Antibody variants against a clostridial acyl carrier protein

The target was an acyl carrier protein from Clostridia: MMLTEIRTRIAQQLNIPVDNITADSKLVDDLKADSLDIVELVTSLEEEYNIEISDEDIKNIRTVGDVVRFIESK

The starting antibody Fv, numbered sequentially along each chain (H: for heavy, L: for light, no prefix for target residues), was: VH: QVQLVQSGAEVKKPGASVKVSCKAFGYTFTKHTIHWVRQAPGQGLEWVGWINPLKGRTNYAQKFQGRVTMTRDTSISTAYMELSRLRSDDTAVYYCAREHGFRIYLDIWGQGTMVTVSS VL: DIQMTQSPSSVSASVGDRVTIACRASESISHALNWYQQRPGKAPQLLIYAANKLYSGVPSRFSGSGSGTDFTLTINSLQPEDFATYYCQQVYSARSTFGGGTKLEIK

A model of the two together, with the target as the first chain:
């Protein structure tokens, strides 16, 4: 459920097929997200989950699976 | 209060173009994708496309590829949909709708803009 | 694009009845399905998202179920204000699609 929700959000935001996104997909290297894409994703997660995501947290989020694990740890 | 306010009704001849505006109030415009959905008289809802206001990315329904252009002006929190080479079956109410920031659903809708295409 | 088929196209029911409306996707969309209510002359309003999650402020007599290709909207104990047209929407693909609608009429 959480992985699929994250995949569909990213697919729409980056305008790519959802089937091309897995937990192992790298946001920058594989999916070609730029810094504005990352900021948009992070902001939407902060608002959805009522959390703060520090610059240090962002450094540890490289894959789609990392996003899921980060949200689940909160 | 959060709302979307659309431009007024339009009457056009076949072959012309129409540009409908959708102005956002009460929220940060660049944080929410705007969808366009139309409804011909007596018919169902038909998705036209969306625009992400931050980067201007768009995606259009296949049937509208090549005829629709969605743009925005972030300085006035306004999204636009332009439909070209109009024909009579483009007669419809055109809605803009705000997508939730994270979840993909349409929580705020504009009042609709009637576009009539007749000779 | 993913096709969404709603059935029935219309249904007549009485106040107090239980009504079920179906939506079928041409391919799996997981849980990425929304339901909207549209009253005559009004813009649509969100009822259900993610197949089964009730949007804020929506009465609990509305519920959604299903995943994959087959989904249902259920209205328990139908009220006079529920006479409207109901639409499903898939949001699995970046190119979203709506079902054809189900008109609910009072008997």
């Amino acid at each position: 459920m959480m992985l699929t929700e994250i995949r569909t959000r990213i697919a729409q935001q980056l305008n790519i097929p959802v089937d091309n996104i897995t937990a192992d997909s790298k946001l920058v290297d594989d999916l070609k997200a730029d810094s504005l894409d990352i900021v948009e994703l992070v902001t939407s997660l902060e608002e959805e989950y009522n959390i703060e995501i520090s610059d240090e947290d962002i450094k540890n989020i490289r894959t789609v699976g990392d996003v899921v694990r980060f949200i689940e740890s909160k | 209060q959060v709302q979307l306010v659309q431009s007024g009704a339009e009457v056009k001849k076949p072959g012309a173009s129409v540009k409908v505006s959708c102005k956002a109030f009460g929220y940060t415009f660049t944080k929410h994708t705007i969808h366009w959905v139309r409804q011909a008289p007596g018919q169902g809802l038909e998705w036209v496309g969306w625009i992400n206001p931050l980067k201007g990315r768009t995606n259009y329904a296949q049937k509208f590829q090549g005829r629709v252009t969605m743009t925005r002006d972030t300085s006035i929190s306004t999204a636009y949909m332009e439909l070209s080479r109009l024909r009579s079956d483009d007669t419809a109410v055109y809605y803009c709708a705000r997508e939730h920031g994270f979840r993909i659903y349409l929580d705020i809708w504009g009042q609709g803009t009637m576009v009539t295409v007749s000779s | 694009d993913i096709q969404m088929t709603q059935s029935p196209s219309s249904v007549s029911a009485s106040v107090g009845d239980r009504v079920t409306i179906a939506c079928r996707a041409s391919e799996s969309i997981s849980h990425a399905l929304n339901w909207y209510q549209q009253r005559p002359g009004k813009a649509p309003q969100l009822l259900i998202y993610a197949a089964n999650k009730l949007y804020s402020g929506v009465p609990s007599r509305f519920s959604g179920s299903g995943s994959g290709t087959d989904f249902t909207l259920t209205i328990n104990s139908l009220q006079p204000e529920d006479f409207a047209t109901y639409y499903c929407q898939q949001v699995y693909s970046a190119r979203s699609t709506f079902g054809g609608g189900t008109k609910l009429e009072i008997k």

Every structure and every effect on binding described here came from computation, not from an experiment.

1. Introducing H:F102V and H:R103N into the starting design sharply decreased its predicted affinity. In CDR-H3, the ring of H:F102 had rested against I6, R9, S44, L45 and E48, while H:R103 formed salt bridges with E5 and E48. The mutant could not be placed reliably on the target. Valine probably covered too little of this helical surface, and asparagine has no charge to pair with the glutamates, but the cost of each swap could not be separated.

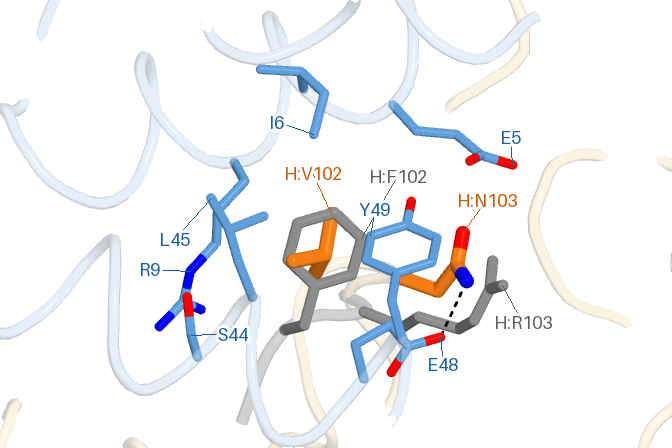
H:F102V and H:R103N near E5, I6, R9, L45 and E48, with old side chains in gray, new ones in orange and target residues in blue. Dashes in these pictures mark polar contacts in a single prediction; a bond that most other predictions lack is treated as absent in the text.

2. The predicted affinity conferred by H:N52H with H:E99W trailed far behind that of the current lead, still the starting design. H:N52 had hydrogen-bonded to E40, and H:E99 had made a salt bridge with R9 and a hydrogen bond to Q12. Both swaps put rings in place of smaller polar groups, and no dependable pose emerged to show which mattered more.

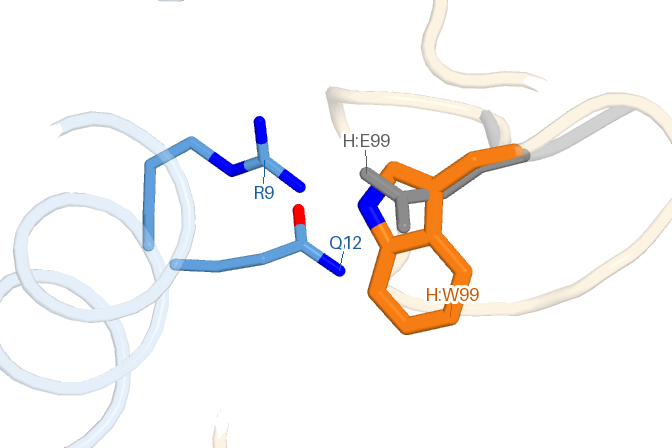
H:E99W beside R9 and Q12, with the mutant laid onto the earlier design's pose.

3. The computed effect of H:E99W alone on binding was strongly negative. Again the binding geometry was uncertain, so this CDR-H3 swap was damaging even with H:N52 intact. Tryptophan cannot balance the positive charge of R9, and its bulk may also have crowded the target helix.

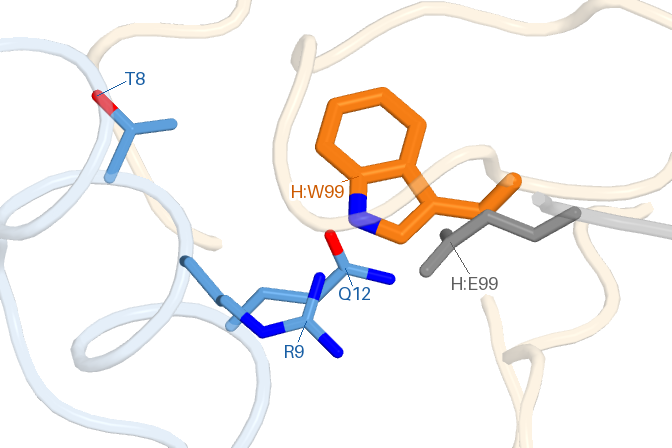
H:E99W with target residues T8, R9 and Q12.

4. Against the target, the L:S30D form was predicted to perform far better than the current lead. Serine at this CDR-L1 position had only grazed T4, whereas aspartate sat against it and formed a hydrogen bond. Next door, L:H31 gained contact with T4 and E5, including a hydrogen bond to E5. A carboxylate is a good acceptor for a threonine hydroxyl, and that pairing may have settled the loop against the helix. This mutant became the current lead.

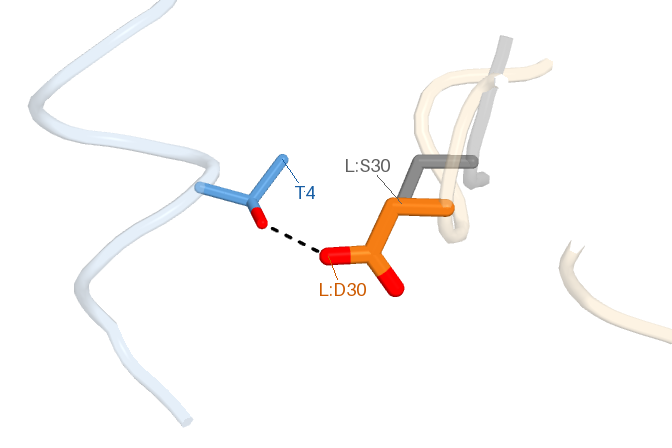
L:S30D beside target residue T4.

5. For the H:L54Y mutant, the modelled result was a loss of binding relative to the current lead. Leucine at this CDR-H2 position lay against L36 and E40, and tyrosine touched the same residues. The larger ring found no new partner, but the contacts did not explain why it did worse.

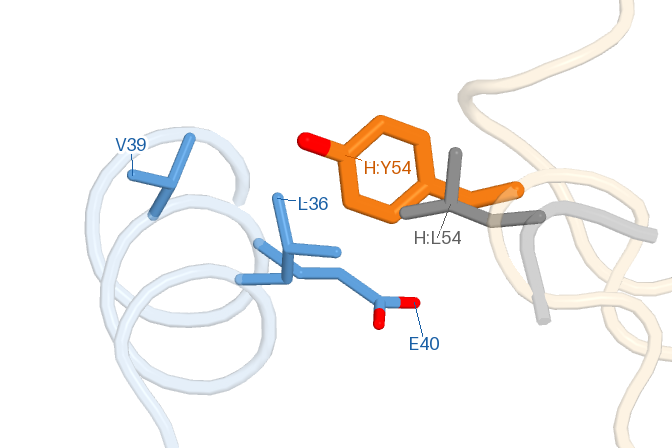
H:L54Y with target residues L36, V39 and E40.

6. Introducing L:Y92H greatly decreased the binder's predicted affinity. The CDR-L3 tyrosine had leaned on T4 and V18 and hydrogen-bonded to R7 and D19. With histidine there, no trustworthy pose was found. The smaller, more polar ring may have been a poor match for the nonpolar surface of V18 and the methyl group of T4.

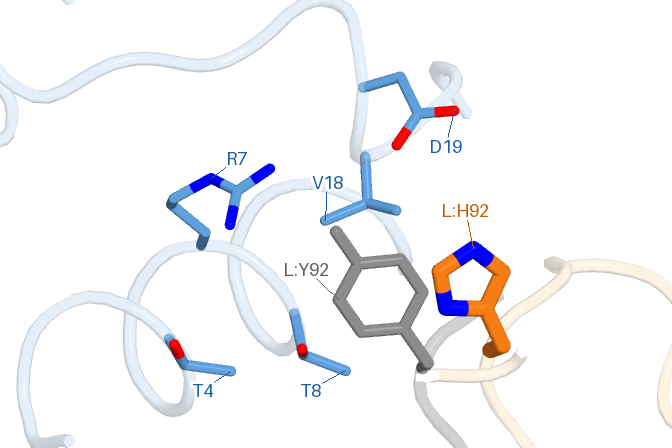
L:Y92H among T4, R7, T8, V18 and D19.

7. The affinity computed for H:E99Y fell far short of the current lead's. Tyrosine rested against Q12 but gave up glutamate's hydrogen bond to it and the salt bridge with R9. Elsewhere, H:I104 gained contact with E5 while H:F102 lost it, and the hydrogen bonds from H:N52 to E40 and from the H:G101 backbone to R9 disappeared. These wider losses suggested that the glutamate helped hold the heavy-chain loops in position.

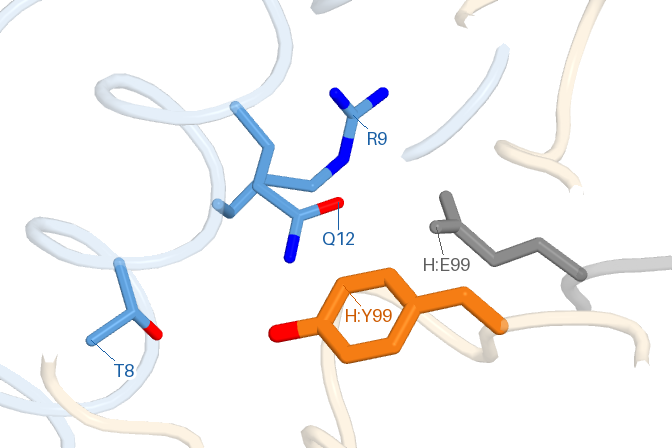
H:E99Y with target residues T8, R9 and Q12.

8. The predicted effect of L:Y55H together with L:A94V was positive. Position L:55, in CDR-L2, made no consistent contact with the target as either residue. In CDR-L3, alanine had scarcely reached A11 and Q12, and valine fitted against both. That added packing was a plausible source of the gain, although neither swap was tested alone. Both joined L:S30D in the current lead.

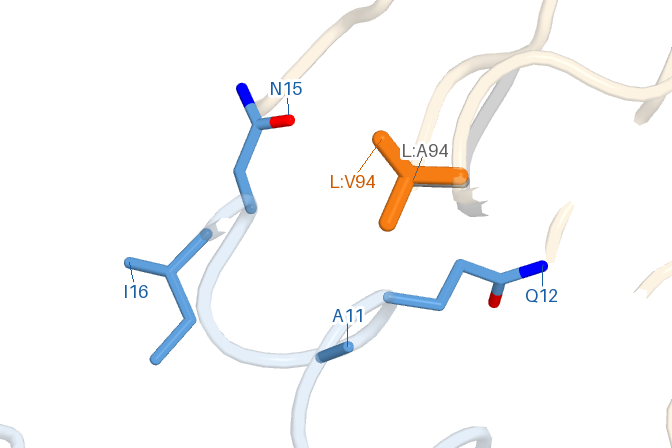
L:A94V beside A11, Q12, N15 and I16.

9. The form carrying H:R57K and L:Y92N was predicted to bind far worse than the current lead. In CDR-H2, H:R57 had made a salt bridge with D37, touched L14 and hydrogen-bonded to the backbone of Q13. Lysine keeps the charge but lacks arginine's broad hydrogen-bonding tip, while asparagine at L:92 offers little nonpolar surface to T4 and V18. The mutant's pose was unresolved, and either swap could have been responsible.

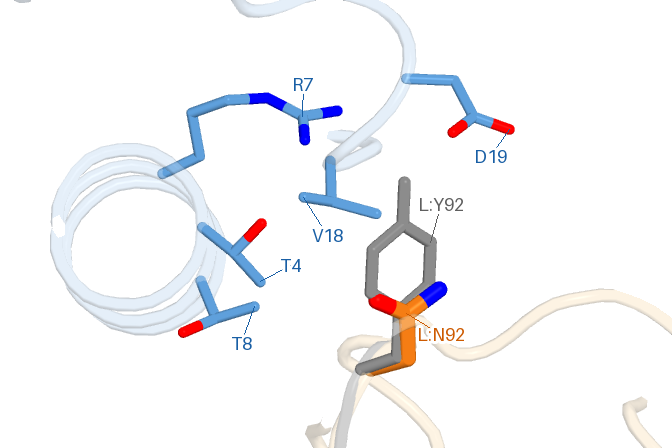
L:Y92N near T4, R7, V18 and D19, with the mutant laid onto the earlier design's pose.

10. For H:E99R, the modelled result was a large loss of binding relative to the current lead. Arginine kept neither the R9 salt bridge nor the Q12 hydrogen bond, and it found no stable partner of its own. The binder shifted on the target, with H:F102 losing touch with E5 and H:I104 with R9. Repulsion from R9 was a likely contributor, on top of the missing carboxylate that this swap shared with the tryptophan and tyrosine mutants.

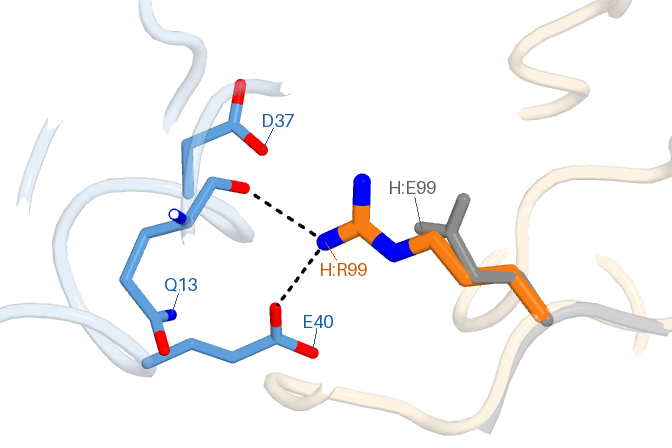
H:E99R with Q13, D37 and E40, showing the old binder laid onto the new pose.

11. Introducing L:D30I steeply decreased the expected affinity. Isoleucine still touched T4 but could not hydrogen-bond to it. Packing was also lost between H:R57 and L14, L:Y92 and T4, and L:V94 and Q12. Taken with the serine result, this suggested that the site needed a polar group able to reach T4, and that filling the space was not enough.

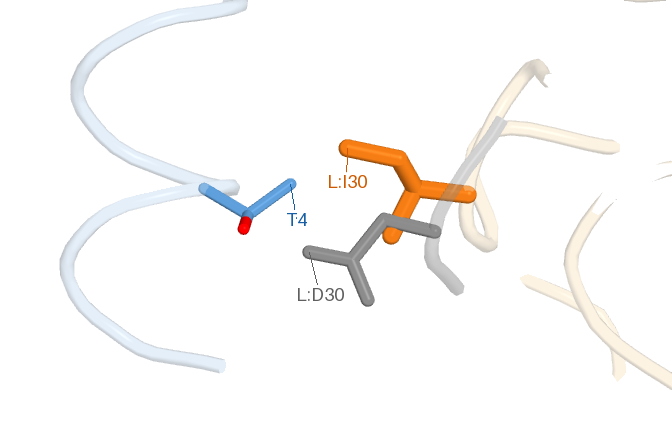
L:D30I beside target residue T4.

12. The predicted affinity conferred by H:R57M with L:Y92A lay far below that of the current lead. Methionine is long and flexible but cannot reproduce arginine's salt bridge with D37 or its hydrogen bond to Q13. Alanine removed nearly all of the side chain that had met T4, R7, V18 and D19. No reliable complex was obtained, and the loss could not be divided between the swaps.

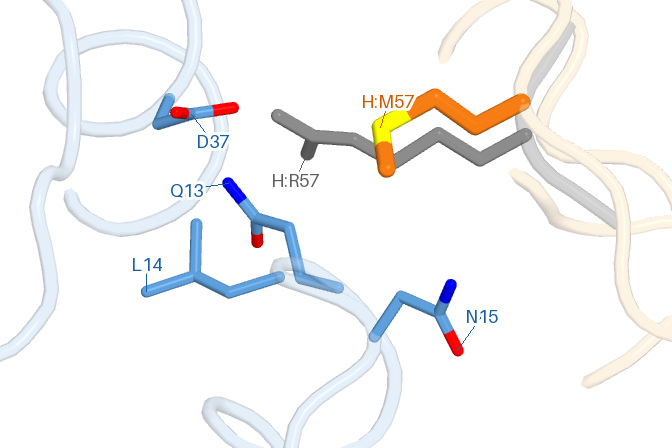
H:R57M with target residues Q13, L14, N15 and D37.

13. The computed effect of H:L54Y combined with L:Y92F was about neutral. H:Y54 touched L36 and E40, as leucine had. Phenylalanine at L:92 stayed against T4 and V18 but dropped the hydrogen bonds to R7 and D19, and a close approach between the like charges of L:E27 and D19 also vanished. Since H:L54Y alone had hurt an earlier lead, L:Y92F may have offset it, perhaps by easing that repulsion. Neither swap was kept.

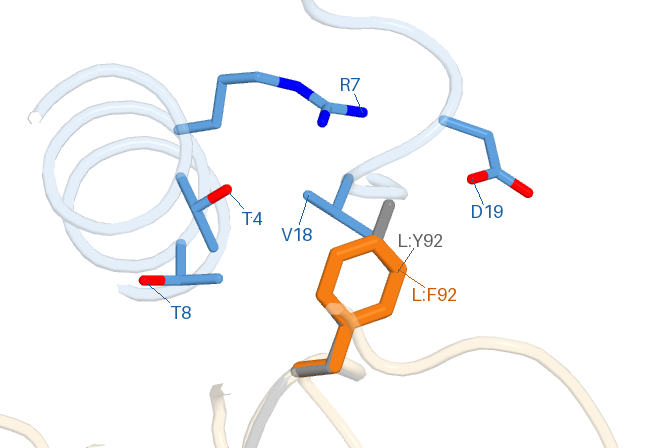
L:Y92F among T4, R7, T8, V18 and D19.

14. Against the target, the form with H:T33H and L:V94L was predicted to perform worse than the current lead. In CDR-H1, histidine formed a hydrogen bond to Q12, which threonine had only brushed. Leucine kept valine's contacts with A11 and Q12 and extended to N15 and I16, while H:I104 also gained contact with Q12. These additions did not account for the decline, though crowding around Q12 was one possibility.

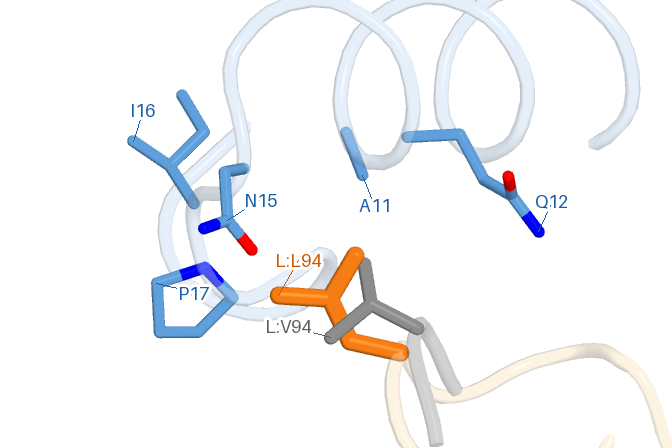
L:V94L beside A11, Q12, N15, I16 and P17.

15. For L:Y92L, modelled binding came out roughly level with the current lead, which stayed in place. Leucine only skimmed T4, T8 and V18 and made none of tyrosine's hydrogen bonds. As in the phenylalanine mutant, L:E27 no longer sat close to D19, which may have compensated. Neither the ring nor the hydroxyl appeared essential, and the contrast with histidine pointed to hydrophobic character as the more important property.

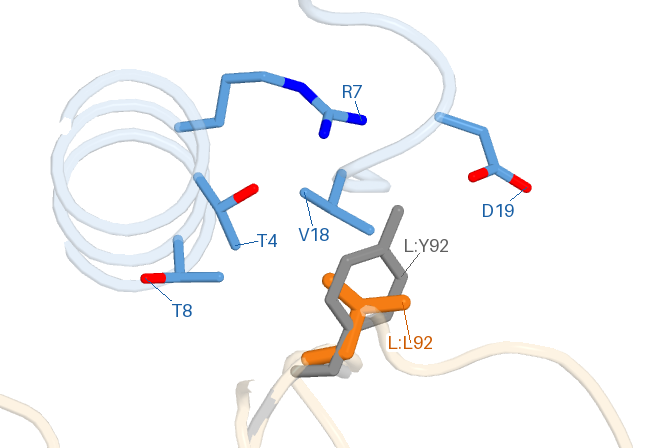
L:Y92L among T4, R7, T8, V18 and D19.

16. Introducing H:R57M and L:A50K greatly decreased the predicted affinity. Methionine again removed the charge that had paired with D37. In CDR-L2, L:A50 had made only glancing contact with E5; lysine could in principle pair with that glutamate, but it needs much more room. The mutant's placement was too uncertain to show whether it did, or which swap caused the loss.

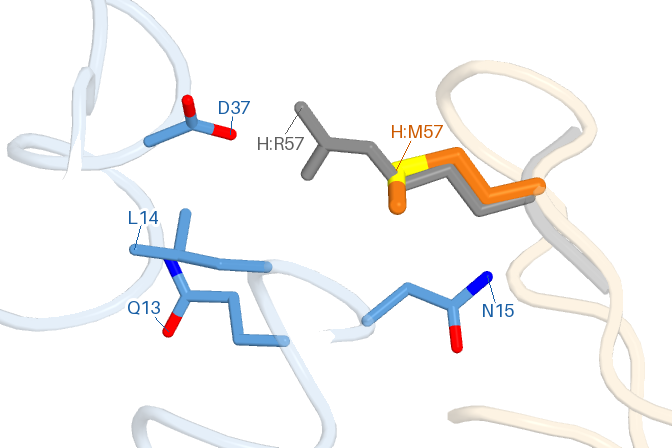
H:R57M near Q13, L14, N15 and D37, with the mutant laid onto the earlier design's pose.

The best design overall was mutant 8, which carried L:S30D, L:Y55H and L:A94V and was predicted to bind far better than the start, in a confidently modelled complex. Its sequence was: VH: QVQLVQSGAEVKKPGASVKVSCKAFGYTFTKHTIHWVRQAPGQGLEWVGWINPLKGRTNYAQKFQGRVTMTRDTSISTAYMELSRLRSDDTAVYYCAREHGFRIYLDIWGQGTMVTVSS VL: DIQMTQSPSSVSASVGDRVTIACRASESIDHALNWYQQRPGKAPQLLIYAANKLHSGVPSRFSGSGSGTDFTLTINSLQPEDFATYYCQQVYSVRSTFGGGTKLEIK

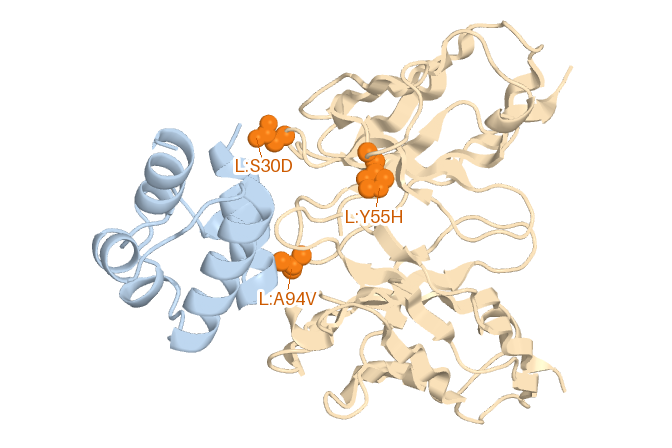
The whole final complex, with the target in pale blue, the binder in pale orange and the side chains that differ from the start as orange spheres.

On the heavy chain, the predictions favored charges matched to the target's around an aromatic anchor. The clearest need was glutamate at H:99, facing R9 and Q12. H:F102 covered the helical patch around I6 and L45, while H:R103 paired with E5 and E48, and H:R57 with D37. All three looked worth keeping, although they were only ever changed in double mutants. H:K31 and H:K55 supplied further salt bridges to acidic residues but were never varied.

On the light chain, the predictions favored aspartate at L:30 to hydrogen-bond with T4, and a sizeable, mostly hydrophobic side chain at L:92, where tyrosine, leucine and apparently phenylalanine all served. Valine at L:94, tested alongside L:Y55H, gave compact packing against A11 and Q12. The choices to avoid were aromatic or positive residues at H:99, serine or isoleucine at L:30, histidine at L:92, tyrosine at H:54 as a lone swap, and enlarging H:33 and L:94 together, which added contacts yet weakened predicted binding.